# A nanobody against the acyl carrier protein of Eubacterium cellulosolvens

This largely helical site on the Eubacterium cellulosolvens acyl carrier protein posed a problem of mixed chemistry. Hydrophobic and aromatic side chains lay among polar and charged ones, and a binder had to cover the former without burying the latter unpaired. Every structure and effect reported here was computed, not measured.

Target sequence: MLDTLQKIVAEILRLDYREVLPESTFFCDLGADSLDLYQIMIRVGEQFHIAISSEEFERVTTVSDVVDLIQKEVN

Starting nanobody: EVQLVESGGGLVQPGGSLRLSCAASGRTSSIKYMGWYRQAPGKGRELVAGIVSSNDLKGYADSVKGRFTISRDNAKNTLYLQMNSLRPEDTAVYYCAFQSSLGLLSRPEEWDYWGQGTLVTVSS

Backbone model:
Amino acid sequence: MLDTLQKIVAEILRLDYREVLPESTFFCDLGADSLDLYQIMIRVGEQFHIAISSEEFERVTTVSDVVDLIQKEVN
Amino acid sequence: EVQLVESGGGLVQPGGSLRLSCAASGRTSSIKYMGWYRQAPGKGRELVAGIVSSNDLKGYADSVKGRFTISRDNAKNTLYLQMNSLRPEDTAVYYCAFQSSLGLLSRPEEWDYWGQGTLVTVSS
């Protein structure tokens, strides 16, 4: 799951996937803007078949925050 | 097919507000992403705001965050952009666009349907 997430983030941000670490912040460390993060979260929702709420989206800061969202899947 | 018609553009002073509408007709059931683009003179089209059809998740460009609000009315099949605290740099032709594929939202070529555009001029 983390490997897939790293590739999604790297594709959208035009980074080498090795630069995408769990502790990386999207805005500061990875240089994402707000639409980049929005696109990432949409792709994550589609890839992992999860519904991401506005509240969850607003709280995301790091790659590991997204890992936590994926692992907290609700039926 | 889907047809999109924008309205609501015009001339407004800095600090003013406008509400853009995008009336959609046709087969909209396959649409997954809806958005507003703008194109300033001499520049490319840029995504301003997007909304996901299935759950209404919204996203905004940093340049408009906190000032613009995307919304829709499914009963009327209409997409809206409420623009507040307008600045001269917001001057552009605004387009609504709909996408049925899972392409990248920031790539204009990935969007399947486009309106004709509505001009917004913010001038002191």
């Amino acid at each position: 799951m983390l490997d897939t997430l790293q590739k999604i983030v790297a594709e959208i941000l035009r980074l080498d996937y090795r630069e995408v670490l769990p502790e990386s912040t999207f805005f500061c460390d990875l240089g994402a803007d707000s639409l980049d993060l929005y696109q990432i979260m949409i792709r994550v929702g589609e890839q992992f078949h999860i519904a991401i709420s506005s509240e969850e989206f607003e709280r995301v800061t790091t790659v590991s925050d997204v890992v936590d969202l994926i692992q907290k899947e609700v039926n | 097919e889907v047809q999109l018609v924008e309205s609501g553009g015009g001339l407004v002073q800095p600090g003013g507000s406008l509400r853009l509408s995008c009336a959609a007709s046709g087969r909209t059931s396959s649409i997954k992403y809806m958005g507003w683009y703008r194109q300033a003179p001499g520049k490319g089209r840029e995504l301003v705001a997007g909304i996901v059809s299935s759950n209404d998740l919204k996203g905004y460009a940093d340049s408009v965050k906190g000032r613009f609000t995307i919304s829709r009315d499914n009963a009327k099949n209409t997409l809206y952009l409420q623009m507040n605290s307008l600045r001269p740099e917001d001057t552009a032709v605004y387009y609504c666009a709909f996408q049925s594929s899972l392409g990248l939202l920031s790539r204009p070529e990935e969007w399947d349907y486009w309106g004709q555009g509505t001009l917004v001029t913010v001038s002191s």

Numbering is sequential along each chain and follows no antibody scheme.

At the start, the nanobody's CDR2 hydrogen-bonded to target Tyr38 through the backbones of Gly50, Ile51 and Leu57. Binder Tyr33 and Val52 covered target Ile42, framework Leu47 and Ala61 covered target Leu35, and CDR3 leucines rested on target Tyr38, Gln39 and Glu46. Each mutant carried substitutions in the parent, the best nanobody up to that point.

## Lysine in place of Gly59

Versus the parent, the Lys59 mutant was predicted to bind far worse. Gly59, in CDR2, had only grazed target Leu35 and Tyr38, and with lysine no reliable complex emerged. There may have been too little room for a side chain.

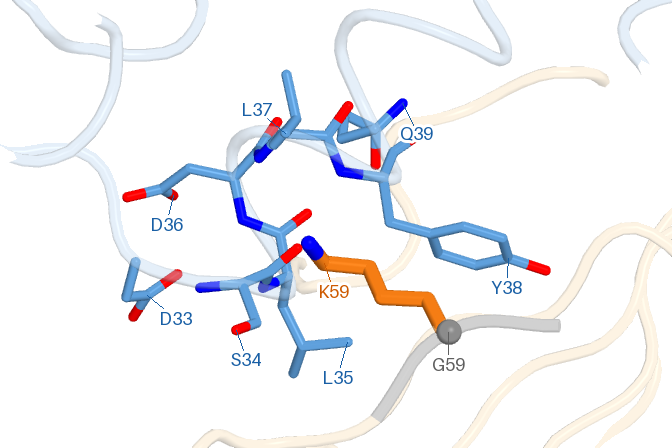
Lysine (orange) in place of Gly59 (gray), overlaid on the parent's pose near target Leu35 and Tyr38 (blue). Dashes in these pictures mark polar contacts in a single prediction; the text follows the consensus of the predictions, so the two can differ.

## Glutamate in place of Gly59

The binder bearing Glu59 was modelled as engaging the target far less tightly than the parent, and it could not be placed with confidence. Both charges had now fared badly beside target Leu35 and Tyr38, suggesting that the sign was not the issue.

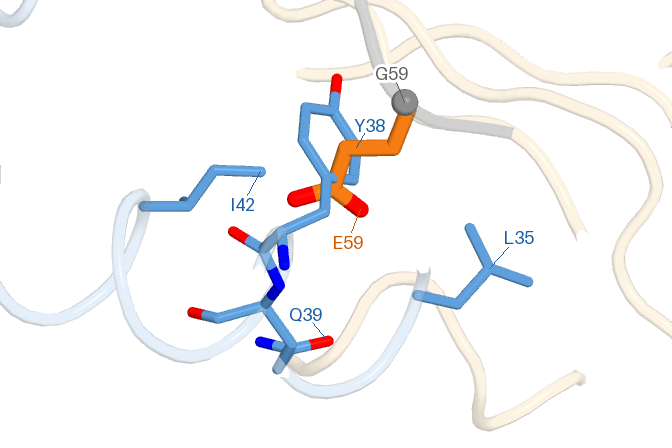
Glutamate in place of Gly59, overlaid on the parent's pose near target Leu35, Tyr38, Gln39 and Ile42.

## Glycine in place of Asn55 and Leu105

The double glycine mutant was expected to lose much of its affinity. Asn55, in CDR2, had merely brushed target Ile52, whereas Leu105, in CDR3, had lain against target Tyr38 and Gln39, with a backbone hydrogen bond to the latter. The mutant's pose was uncertain. Lost packing or looser loops could explain this, but the substitutions were not tested separately.

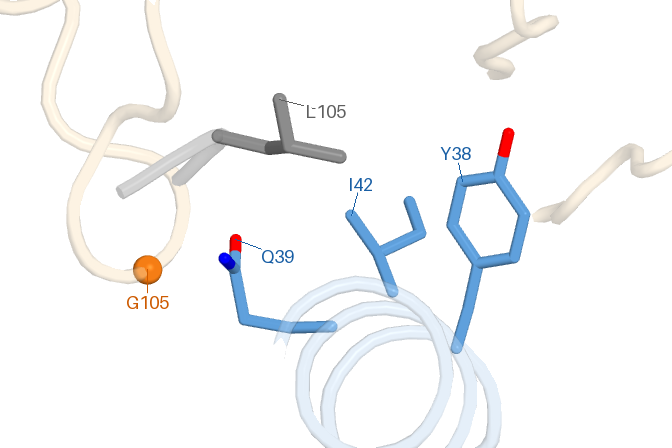
Glycine in place of Leu105, overlaid on the parent's pose near target Tyr38, Gln39 and Ile42.

## Aspartate in place of Gly59

The model estimated that aspartate in place of Gly59 greatly diminished binding, and it found no dependable pose. Even a short charged side chain seemed too bulky, or too costly to strip of water, next to target Leu35 and Tyr38. The starting design remained the parent.

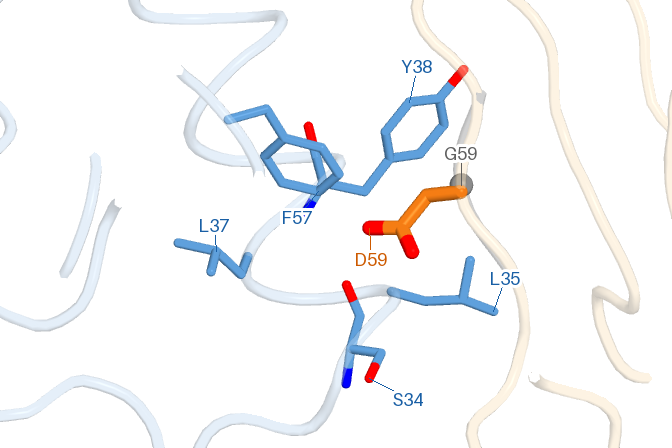
Aspartate in place of Gly59, overlaid on the parent's pose near target Leu35, Tyr38 and Phe57.

## Arginine in place of Ser106

Versus the parent, the Arg106 mutant was predicted to bind better. The CDR3 serine had scarcely reached target Gln39. Arginine formed salt bridges with target Asp33 and Asp36 and leaned on target Leu35, a good match for a side chain with a positive tip and a hydrocarbon stem. This mutant became the parent.

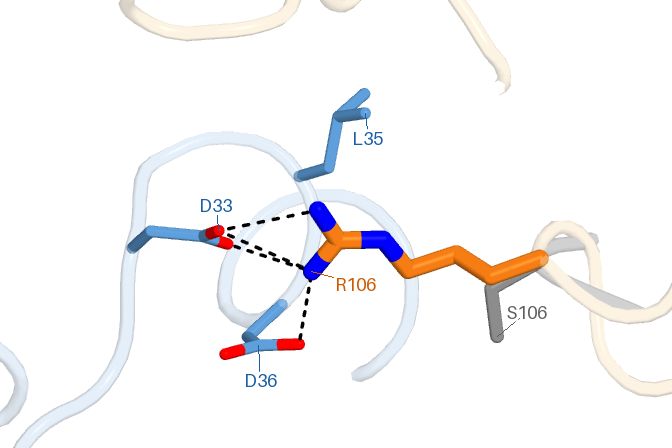
Arginine in place of Ser106, with target Asp33, Leu35 and Asp36.

## Valine in place of Leu102, glutamate in place of Leu105

The binder bearing Val102 and Glu105 was computed to engage the target more tightly than the parent. Position 105 traded its contacts with target Tyr38 and Gln39 for a salt bridge to target Arg43, while binder Leu104 took over the Tyr38 packing and the backbone bond to Gln39. Valine touched target Glu46 less than leucine had, and the backbone of binder Gly103 gained a hydrogen bond to that glutamate. CDR3 seemed to have added a charge pair at little cost, although neither substitution could be credited alone. Both were carried forward.

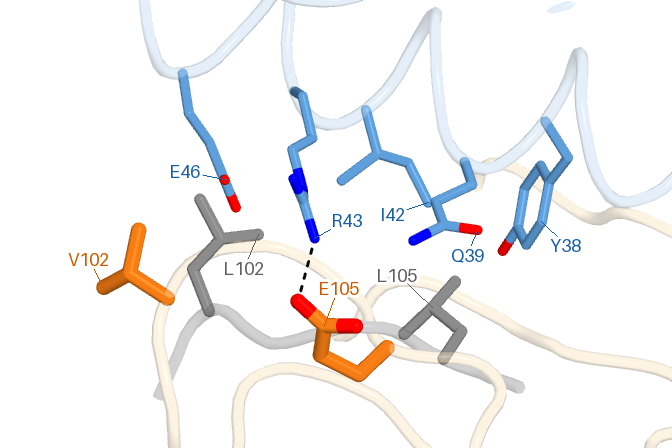
Glutamate in place of Leu105 and valine in place of Leu102, with target Tyr38, Gln39, Arg43 and Glu46.

## Asparagine in place of Gly103

The Asn103 mutant was expected to suffer a large loss of affinity. This CDR3 position gave up its backbone bond to target Glu46 for a glancing contact with target Arg43, and binder Gly50 lost its bond to target Tyr38. The loop may have needed a backbone shape that glycine adopts most easily.

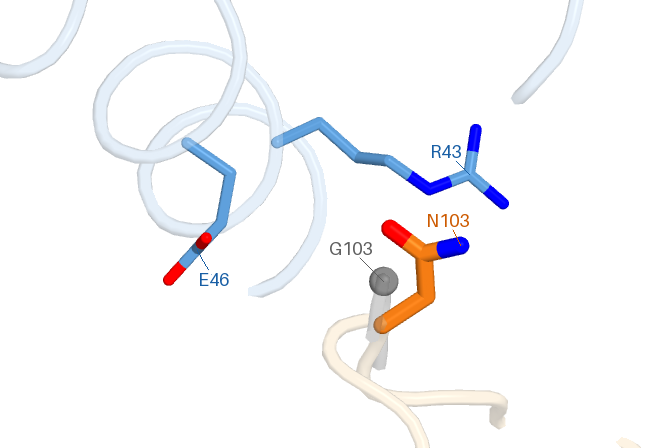
Asparagine in place of Gly103, with target Arg43 and Glu46.

## Tyrosine in place of Leu57, glutamine in place of Leu104

The model estimated that Tyr57 and Gln104 together sharply diminished binding. Leu57 had covered target Tyr38, Ser54 and Phe57, and Leu104 had covered target Tyr38, Gln39 and Ile42. No trustworthy pose remained. Added bulk in CDR2, added polarity in CDR3, or both probably disturbed the packing around target Tyr38.

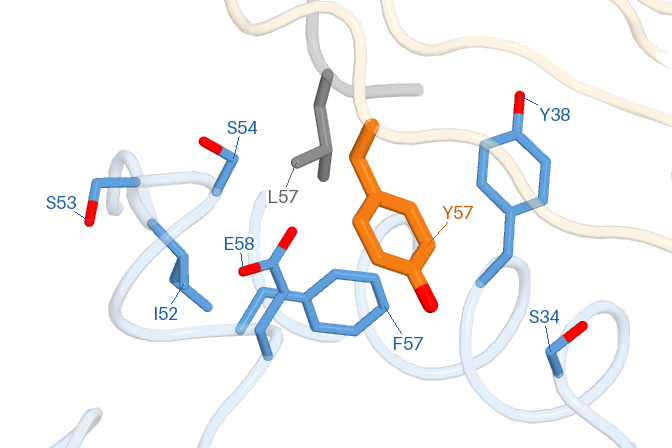
Tyrosine in place of Leu57, with target Tyr38, Ser54 and Phe57.

## Serine in place of Arg106

Versus the parent, the return to Ser106 was predicted to bind far worse. The bridges to target Asp33 and Asp36 and the packing against target Leu35 gave way to a faint contact with target Gln39. Binder Glu105 also lost its bridge to target Arg43, suggesting that Arg106 had helped position its neighbor. Arginine was retained.

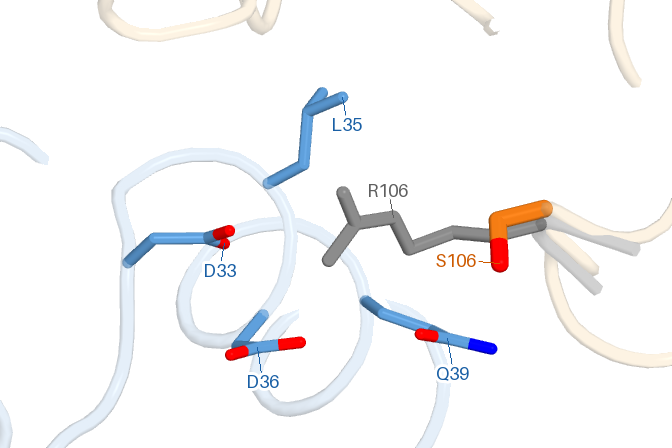
Serine in place of Arg106, with target Asp33, Leu35, Asp36 and Gln39.

## Phenylalanine in place of Ile51, lysine in place of Arg106

The binder bearing Phe51 and Lys106 was modelled as holding the target far less tightly than the parent. Despite its positive charge, lysine left the target aspartates and made a backbone bond to target Arg43. In CDR2, Phe51 kept its backbone bond to target Tyr38, but Gly50 and Leu57 lost theirs. Binder Val52 moved from target Ile42 to Tyr38, and binder Asn55 bonded to the backbone of target Ile52. Either substitution could have driven this shift.

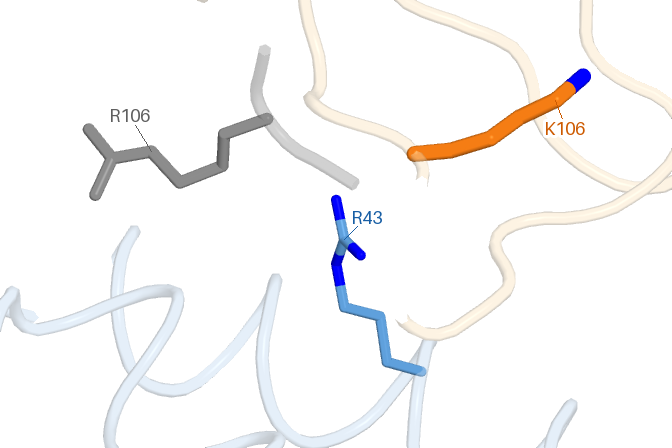
Lysine in place of Arg106, with target Arg43 and the parent overlaid on the new pose.

## Methionine in place of Lys58, lysine in place of Gln99

The mutant with Met58 and Lys99 was expected to gain affinity. Position 58, in CDR2, only skimmed target Tyr38 and Phe57 before and after, and position 99, in CDR3, had no lasting target contact in either form. Binder Gly103 even lost its bond to target Glu46. The contacts did not explain the gain, but this mutant became the parent.

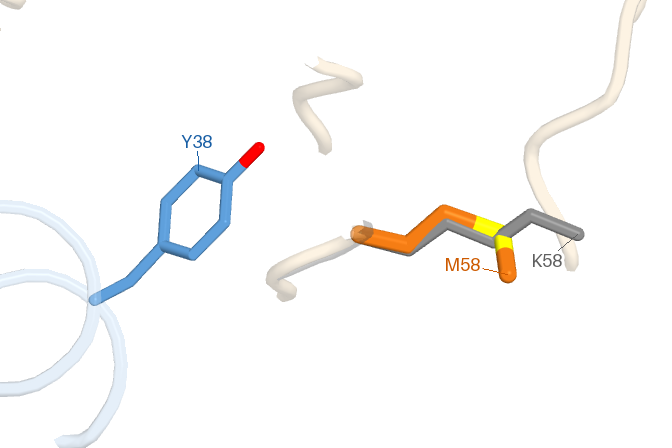
Methionine in place of Lys58, with target Tyr38.

## Lysine in place of Met58, serine in place of Glu110

The model estimated that Lys58 with Ser110 left binding about unchanged. Position 58 stayed at the fringe of target Tyr38 and Phe57, and neither residue at CDR3 position 110 steadily met the target. This hinted that methionine was dispensable, although serine might have masked its loss. The parent was kept.

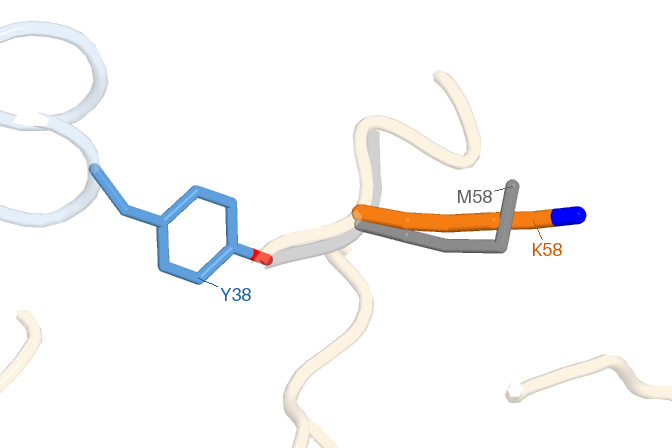
Lysine in place of Met58, with target Tyr38.

## Leucine in place of Gly103

Versus the parent, the Leu103 mutant was predicted to bind far worse, with no convincing pose. Glycine had only lightly touched target Glu46 in this parent. Together with the asparagine result, that pointed to loop geometry or tight space more than to any one hydrogen bond.

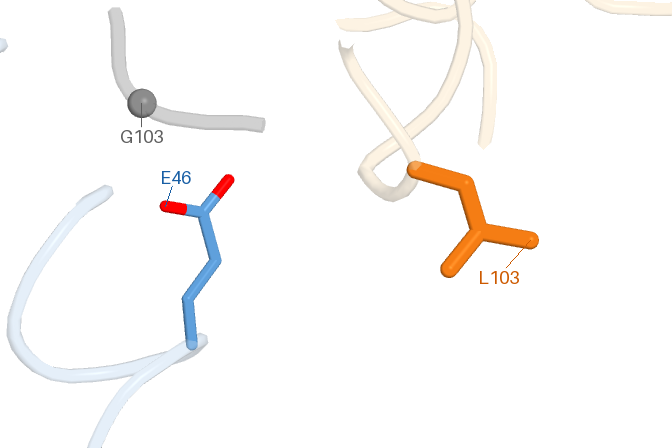
Leucine in place of Gly103, overlaid on the parent's pose near target Glu46.

## Leucine in place of Val52, tyrosine in place of Glu105

The binder bearing Leu52 and Tyr105 was computed to engage the target much less tightly than the parent. Tyrosine rested on target Gln39 but had no charge to pair with target Arg43. Leu52 still covered target Ile42 and gained a backbone bond to target Tyr38, while binder Ile51 lost its own. Binder Leu104 stopped packing against target Gln39, and binder Asn55 bonded to the backbone of target Ile52. The missing salt bridge was a plausible cost, inseparable here from the changes in CDR2.

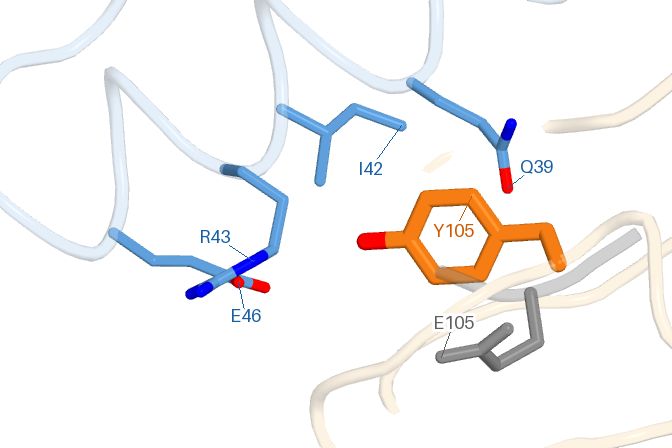
Tyrosine in place of Glu105, with target Gln39, Ile42, Arg43 and Glu46.

## Methionine in place of Gly59, lysine in place of Arg106

The mutant with Met59 and Lys106 was expected to lose a great deal of affinity. This time lysine preserved the bridges to target Asp33 and Asp36 and the contact with Leu35. Methionine settled against target Tyr38 and Ile42, but all three CDR2 backbone bonds to Tyr38 disappeared. New hydrogen bonds from binder Gly103 and Glu105, to target Glu46 and Gln39 respectively, did not compensate. Crowding at position 59 would fit every substitution tried there, though lysine may have contributed.

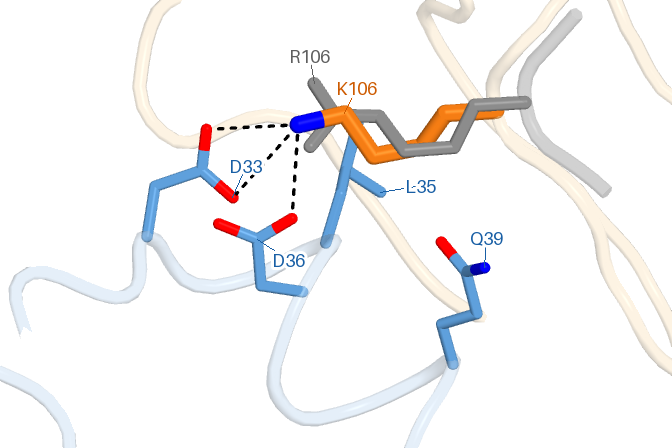
Lysine in place of Arg106, with target Asp33, Leu35, Asp36 and Gln39.

## Leucine in place of Met58, phenylalanine in place of Arg106

The model estimated that Leu58 with Phe106 severely diminished binding. Position 58 remained peripheral. Phenylalanine, unable to form salt bridges, moved onto target Tyr38, Gln39 and Ile42, and binder Leu104 lost its hold on the first two. The ring apparently took over existing contacts while leaving the target aspartates without their partner.

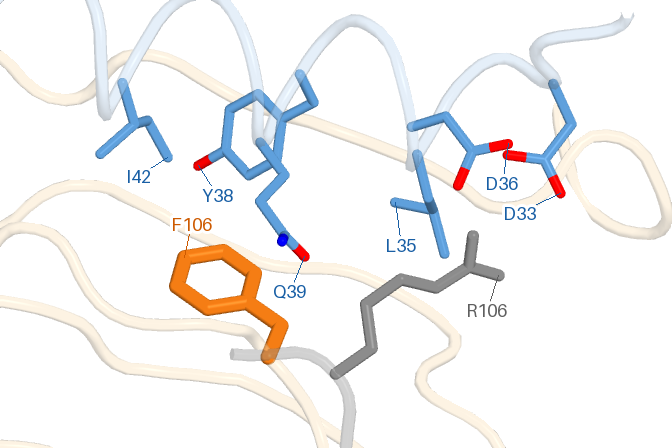
Phenylalanine in place of Arg106, with target Asp33, Asp36, Tyr38, Gln39 and Ile42.

## Isoleucine in place of Val102

Versus the parent, the Ile102 mutant was predicted to bind about equally well. Valine lay against target Glu46 in this parent, and isoleucine did the same, so the extra carbon seemed to add little. Valine was kept.

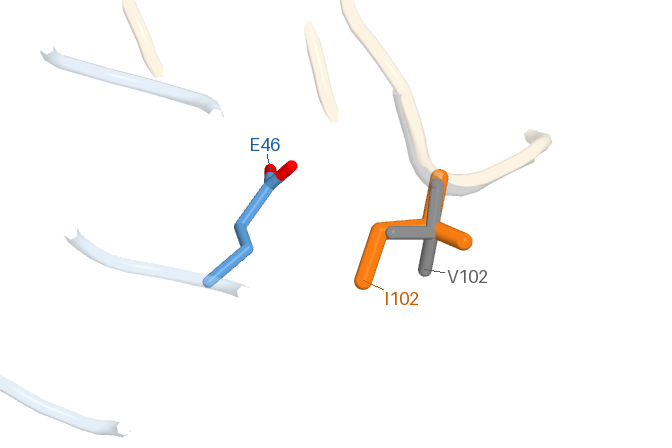
Isoleucine in place of Val102, with target Glu46.

## The resulting design and the target's preferences

The best design overall carried Met58, Lys99, Val102, Glu105 and Arg106, and was predicted to bind far better than the start, with a confidently modelled interface.

Final nanobody: EVQLVESGGGLVQPGGSLRLSCAASGRTSSIKYMGWYRQAPGKGRELVAGIVSSNDLMGYADSVKGRFTISRDNAKNTLYLQMNSLRPEDTAVYYCAFKSSVGLERRPEEWDYWGQGTLVTVSS

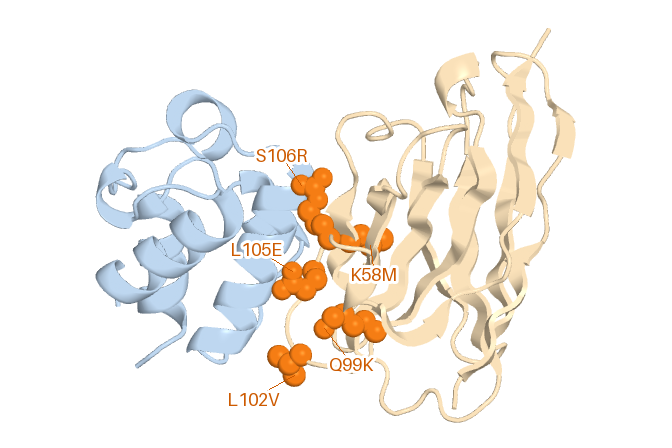
The final complex, with the target pale blue, the binder pale orange and the side chains that differ from the start as orange spheres.

The predictions favored a binder that enclosed target Tyr38 with backbone hydrogen bonds from positions 50, 51 and 57 and with leucines at 57 and 104. Around this core, binder Tyr33 and Val52 covered target Ile42, binder Leu47 and Ala61 covered target Leu35, and binder Asp62 and Lys65 hydrogen-bonded to target Ser34. They also favored complementary charges in CDR3: arginine at 106 for target Asp33 and Asp36, the best-supported gain, and probably glutamate at 105 for target Arg43. Valine and isoleucine served about equally at 102, while the benefit of Met58 with Lys99 remained unexplained.

The predictions disfavored every replacement tried for binder Gly59 and Gly103, as well as uncharged residues at 106. Mutants that lost backbone bonds to target Tyr38 consistently fared poorly, even when they gained contacts elsewhere.